The surface covered by the binder was a set of strands, with neighbouring helices and loops, on a DUF4878 domain-containing protein from Gemmataceae. No design described here was made or assayed, and all structures and binding effects were computed.

Target sequence: MFALVASLVLFPTADEKVQPNPRQVAEKYLAAALADKPEEAIPLALEGRSTAEPETIKKLREVVAGQKLSLPTVLFSDKKGYALAVSDEIAVPEGANQANNRGVLVFTLKKNAGGAWLVKDIDVRGAKATEEEVKKAKKLFEDGKEIPPSKS

Starting binder, a 93-residue minibinder: SDDALFEGISEENMENIADILSRMVFDDPRAAERRRRKEDILRRYRAGDDLARLAREIVDFMEEVARDTDDEVERVFLEMVVEHVKSYLPGYQ

Predicted starting complex, target first:
């Protein structure tokens, strides 16, 4: 495989191996979507999922429009290769839930075969229901870890 | 009863349920069958079939997919989606 070794990229101590953690991936995806930069969001999405589609990215921007949003809760399991990120509560467009028009964004992430975290799915959920499901995810992740909020 | 959960579902709530179903992706060994069932339900929805019956079919279908999912994390994620769909139902509490 000398041809591959001869490619200039293969030697360096250049740090092409640093993989962003699931919080960083979810935050970058969200920031790209809100900035109307689908070309920056799509590479962070799991292939074949709706999160890789420009229309989904546009819809996300429309849902969040004008609202400050952070991801206070991020859980992950390196062993299982899954992560869950939950946003602050936001106003959502005309909710099917007549009780209120409030929800949270729930990001699911999966690690691919190369070890990169990618955004699998995004859903809008009720905050109370999400708390119970976060408890279930902590249990199922075995050694679930939380990633504290990063500074922008 | 089961019928009370679905009876009288609004067009708006049904549109949200159908949107959730439409975004589901299947990549397991039964993927072709599941895509066919999903597309059949969505076709009947667009054709104006009975909304309460379709909502029941959607819930039953999604619960079946979750039960058949071997990976525990994927199953929990699917159960979250099922609860989201149920939150649009008239009888949901």

The binder met the target mainly through its fifth helix, with further contacts from its second helix and a loop. Each variant was compared with the working design, the best obtained up to that point, and mutations were discarded unless noted as retained.

The predicted change in binding for Phe77 to His was a large decrease. Phe77, in the fifth helix, had rested against the target's strand residues Tyr82 and Thr108, whereas the variant could not be placed with confidence. The smaller, more polar imidazole probably replaced that hydrophobic contact poorly.

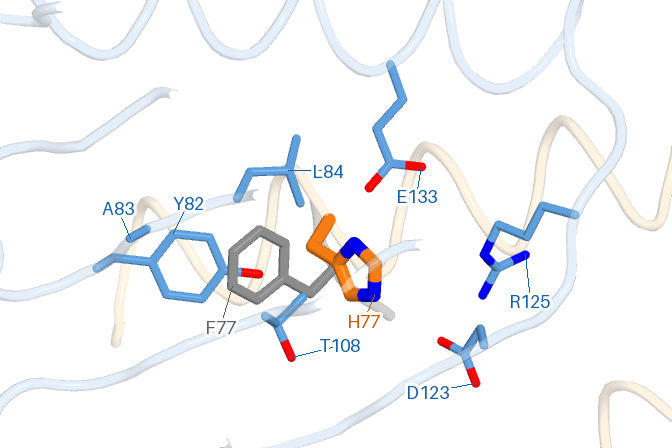
Phe77 to His near target Tyr82, Leu84 and Thr108, with the old side chain gray, the new one orange and target residues blue. Dashes in these pictures mark polar contacts in a single prediction; the text goes by what most predictions agree on, which may be fewer bonds.

When the same helix was modified by Glu83 to Phe, predicted affinity fell. The glutamate had only grazed target Arg125, and the ring settled against target Ala129. The contacts did not explain the loss.

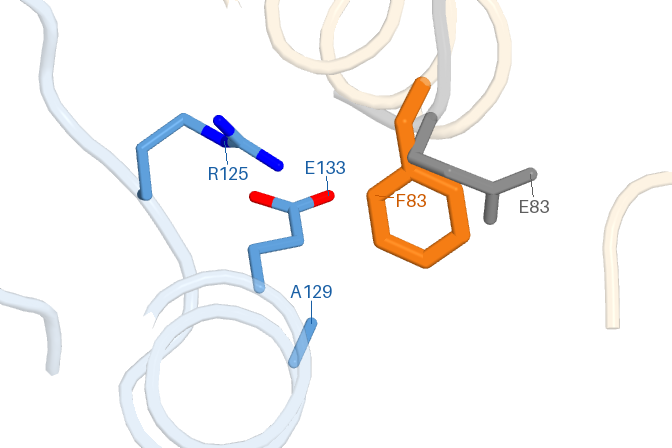
Glu83 to Phe with target Arg125, Ala129 and Glu133.

The binder bearing Glu74 to Asp was predicted to engage the target far less tightly. Glu74, also in the fifth helix, had lain against target Tyr82, hydrogen-bonded to it and formed a salt bridge with target Lys120. No reliable complex emerged with aspartate, which keeps the charge but is one methylene shorter, suggesting that reach mattered.

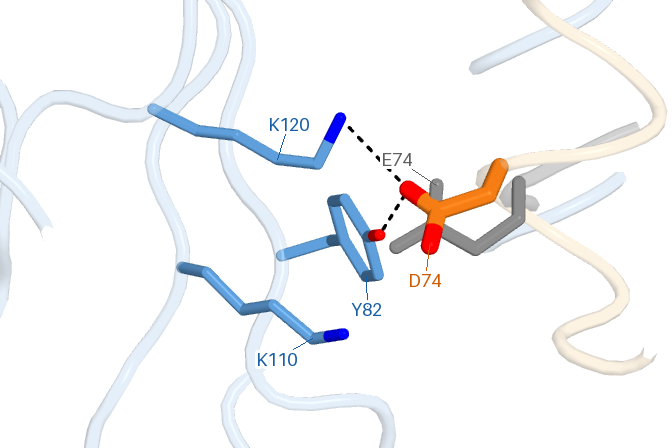
Glu74 to Asp with target Tyr82, Lys110 and Lys120.

Once Asn16 to Arg was made in the second helix, the modelled grip was much looser. Asparagine had touched the target's loop residue Ala96, but arginine found no stable partner, although binder Asp71 gained contact with target Tyr82. The long, charged side chain may have fitted poorly beside the loop.

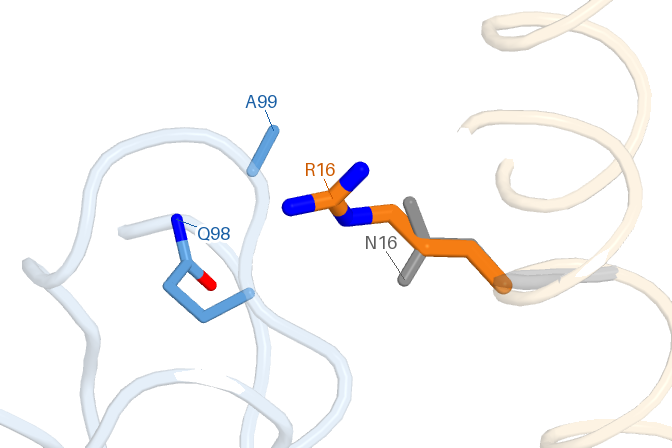
Asn16 to Arg near target Gln98 and Ala99, with the old binder laid onto the new pose.

For Asn13 to Phe, in the same helix, computed binding was essentially unchanged. Contact with target Ala96 gave way to a glancing approach to Asn97 and Gln98, while binder Tyr88 came against Asn97. The ring apparently found little to bury itself against.

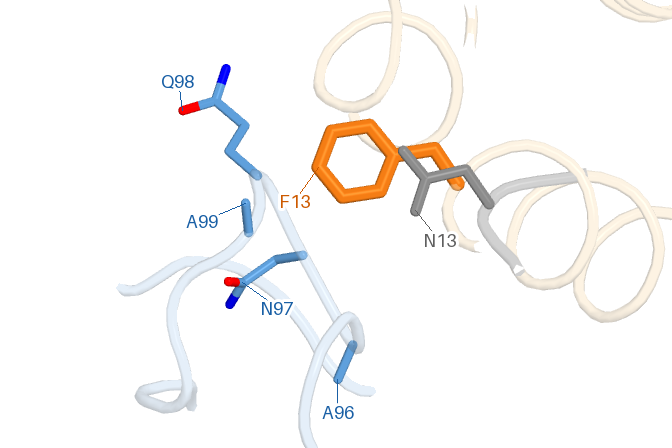
Asn13 to Phe with target Ala96, Asn97, Gln98 and Ala99.

With Phe77 to Val, predicted affinity dropped sharply. The ring that had met target Tyr82 and Thr108 was gone, and the binder's placement became uncertain. Because valine is nonpolar, this and the histidine result suggested that the site needed both size and hydrophobicity.

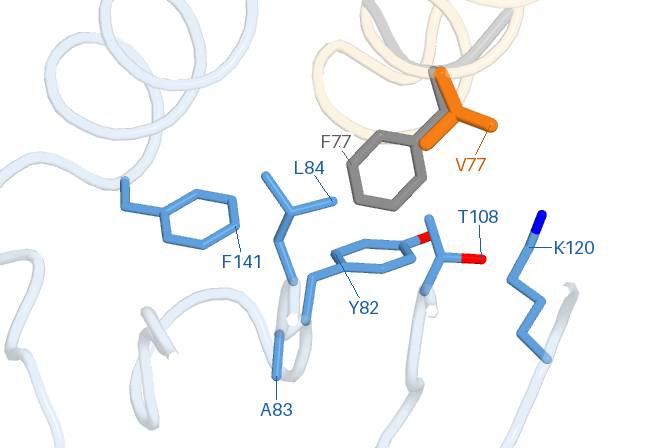
Phe77 to Val laid onto the earlier design's pose, near target Tyr82, Leu84 and Thr108.

The variant carrying Met80 to Phe, in the fifth helix, was predicted to bind more tightly. Like methionine, phenylalanine made a backbone hydrogen bond to target Arg125 and lay against Glu133, but it also reached Lys136. A broad ring plausibly suited the aliphatic stems of these charged helix residues. Binder Glu12 and Arg23 also gained contacts with target Gly95 and Ser50, respectively. Phe80 was retained in the working design.

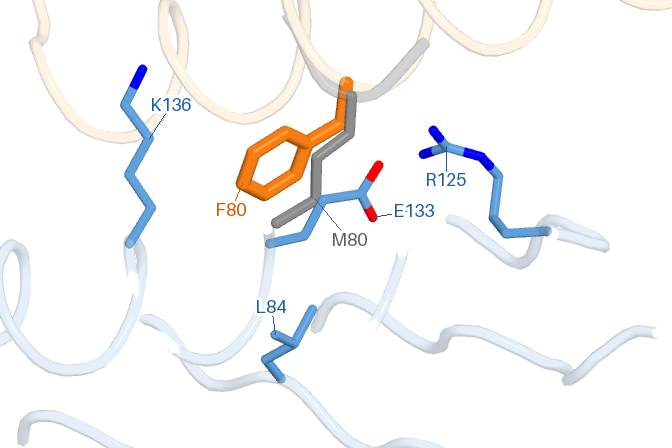
Met80 to Phe with target Leu84, Arg125, Glu133 and Lys136.

After Phe80 to Leu, the modelled hold on the target was far weaker. The interactions with target Arg125 and Glu133 persisted, but the Lys136 contact vanished, as did those gained by binder Glu12 and Arg23. Leucine, with less reach than either methionine or phenylalanine, probably spanned this site poorly.

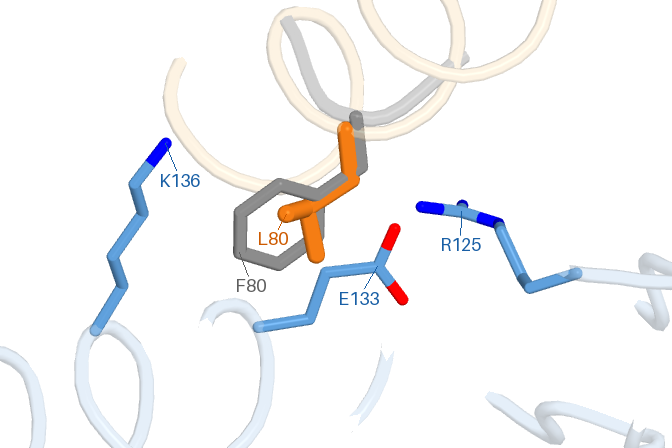
Phe80 to Leu with target Arg125, Glu133 and Lys136.

The computed effect of Val76 to Leu, one helical turn away, was negligible. Valine had touched target Leu140, and leucine added Lys136 and Ala137. However, binder Phe80 lost Lys136 and binder Glu12 lost Gly95, so the gains and losses may have cancelled.

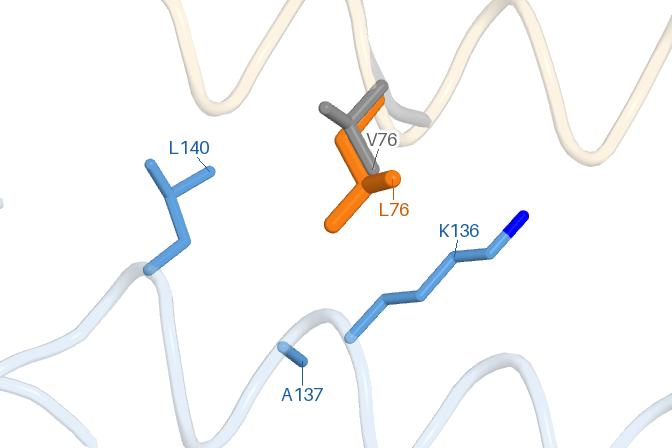
Val76 to Leu with target Lys136, Ala137 and Leu140.

Through Glu83 to Gln the binder lost a negative charge, and its predicted affinity held steady. Neither side chain made a lasting target contact, so the charge appeared dispensable. Binder Glu12 left target Gly95 without evident cost.

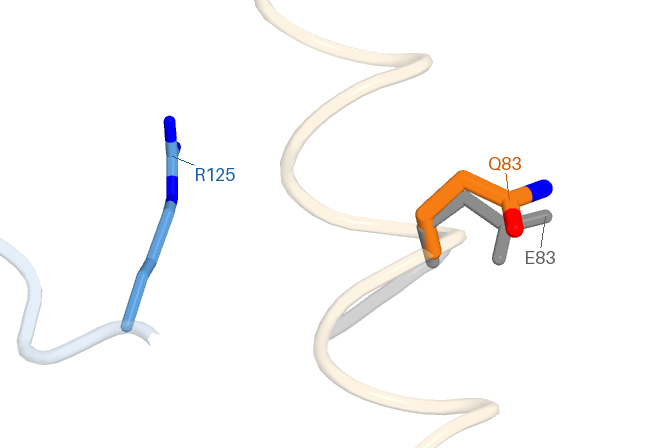
Glu83 to Gln with target Arg125.

The binder bearing Glu83 to Trp was expected to engage the target less tightly. Tryptophan, like glutamate, had no persistent partner, and binder Tyr88 replaced Glu12 against target Gly95. The contacts gave no clear cause, but both aromatics had fared worse here than the polar residues, perhaps because a large ring stayed poorly buried.

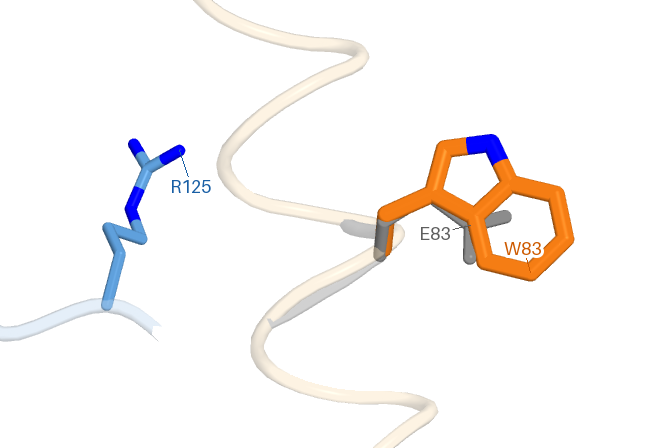
Glu83 to Trp with target Arg125.

Once Glu72 to Arg was introduced in the fifth helix, the predicted grip loosened greatly. Glutamate had leaned on target Leu140, and the variant yielded no dependable binding arrangement. Reversing the charge beside a lysine-rich part of the target may have been unfavorable.

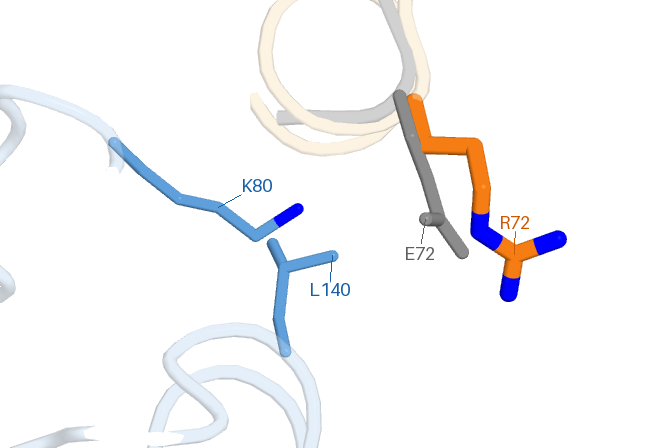
Glu72 to Arg laid onto the earlier design's pose, with target Lys80 and Leu140.

For Val25 to Leu, in a binder loop, the computed change was a steep decrease in binding. Valine had sat against the target's loop residue Arg49, and with leucine the complex could not be modelled confidently. The longer side chain may have crowded Arg49 or altered the binder loop.

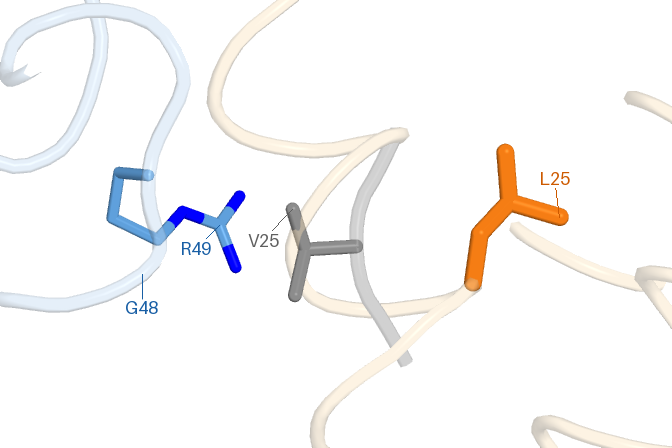
Val25 to Leu laid onto the earlier design's pose, with target Gly48 and Arg49.

When the binder was modified by Glu72 to Pro, its modelled affinity fell markedly. Proline kept the contact with target Leu140, but the binder shifted, with its Phe80 coming against target Arg125 and its Glu12 leaving Gly95. Proline may have distorted the helix, and, like arginine, it removed an acid from a basic neighbourhood.

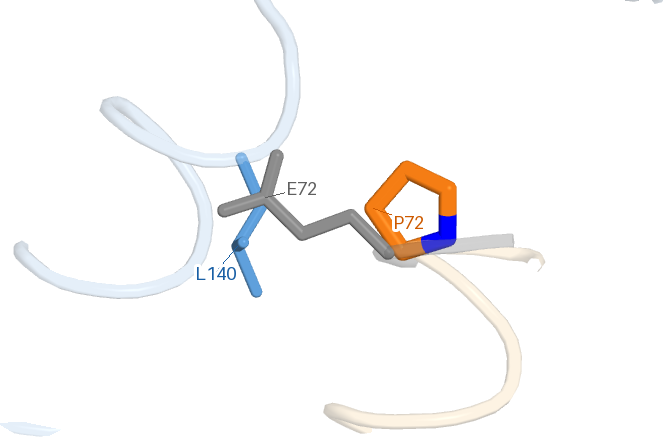
Glu72 to Pro near target Leu140, with the old binder laid onto the new pose.

The variant with Val81 to Arg, in the fifth helix, was predicted to engage the target more tightly. Valine had scarcely reached target Arg125, whereas arginine lay along Asp121 and formed salt bridges with both Asp121 and Asp123. Pairing with these strand carboxylates apparently outweighed the nearby like charge of target Arg49. Arg81 joined Phe80 in the working design.

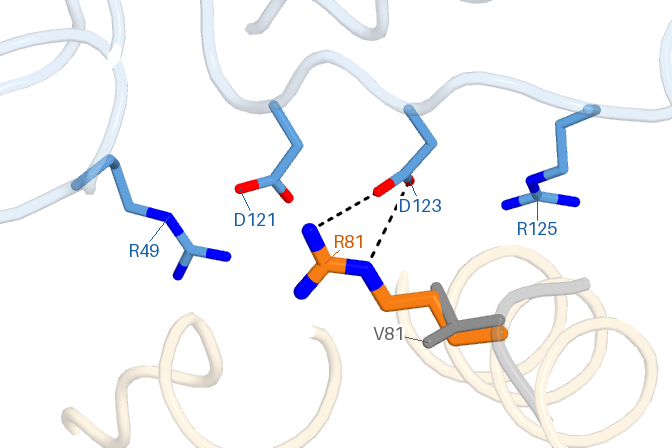
Val81 to Arg with target Arg49, Asp121, Asp123 and Arg125.

Once His84 to Asn was made in the same helix, the computed grip tightened. Both residues hydrogen-bonded to the backbone of target Val124 and rested against Arg125, so the contacts did not account for the gain. The compact amide may simply have fitted the strand better. Asn84 was retained.

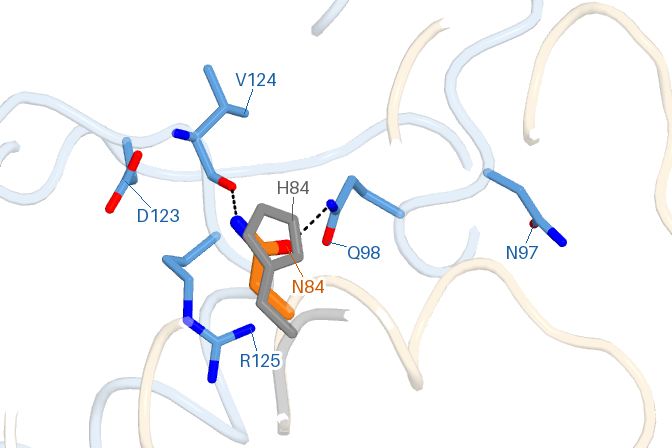
His84 to Asn with target Asp123, Val124 and Arg125.

For Phe77 to Val, now in the design carrying Phe80, Arg81 and Asn84, the predicted change was a large decrease in binding. Removing the ring from target Tyr82 and Thr108 again left no credible placement, so the retained mutations did not appear to compensate for it.

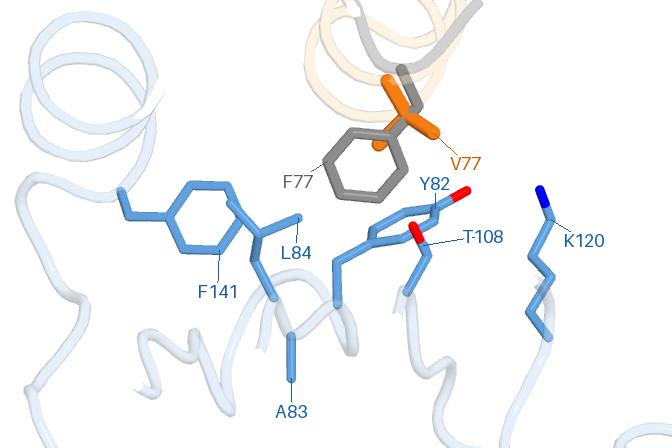
Phe77 to Val with target Tyr82, Leu84 and Thr108.

The best design overall combined Met80 to Phe, Val81 to Arg and His84 to Asn. It was predicted to bind far better than the starting binder, with a confidently modelled interface.

Final sequence: SDDALFEGISEENMENIADILSRMVFDDPRAAERRRRKEDILRRYRAGDDLARLAREIVDFMEEVARDTDDEVERVFLEFRVENVKSYLPGYQ

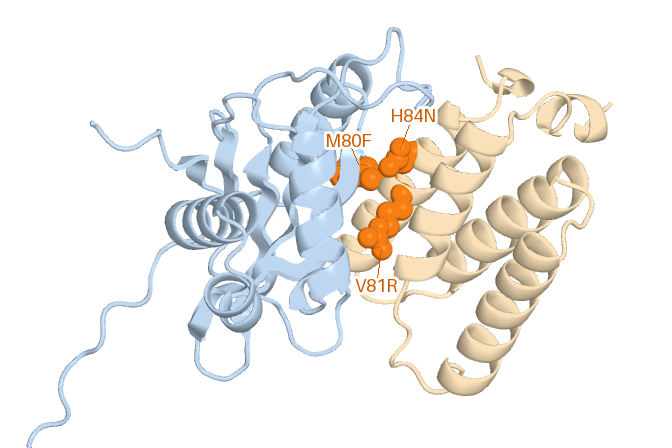
The final complex, with the target pale blue, the binder pale orange and side chains differing from the start as orange spheres.

On this target, the predictions favored an interface carried by the binder's fifth helix. It needed a large hydrophobic ring at position 77 against target Tyr82 and Thr108, and a full-length glutamate at 74, which in the final model reached target Tyr82, Lys110 and Lys120. The preferred residues further along were phenylalanine at 80 against target Glu133 and Lys136, arginine at 81 opposite Asp121 and Asp123, and asparagine at 84 bonded to the Val124 backbone. Near target Leu140, glutamate was favored at binder position 72, while either valine or leucine served at 76. Outside this helix, the models preferred to keep binder Asn16 and Val25.

The predictions argued against smaller side chains at binder positions 74 and 77, leucine at 25 or 80, arginine at 16 or 72, proline at 72 and large aromatics at 83. Added bulk alone was no guide: the enlargements that improved predicted binding placed a ring against the target's aliphatic side-chain stems or a positive charge against its aspartates.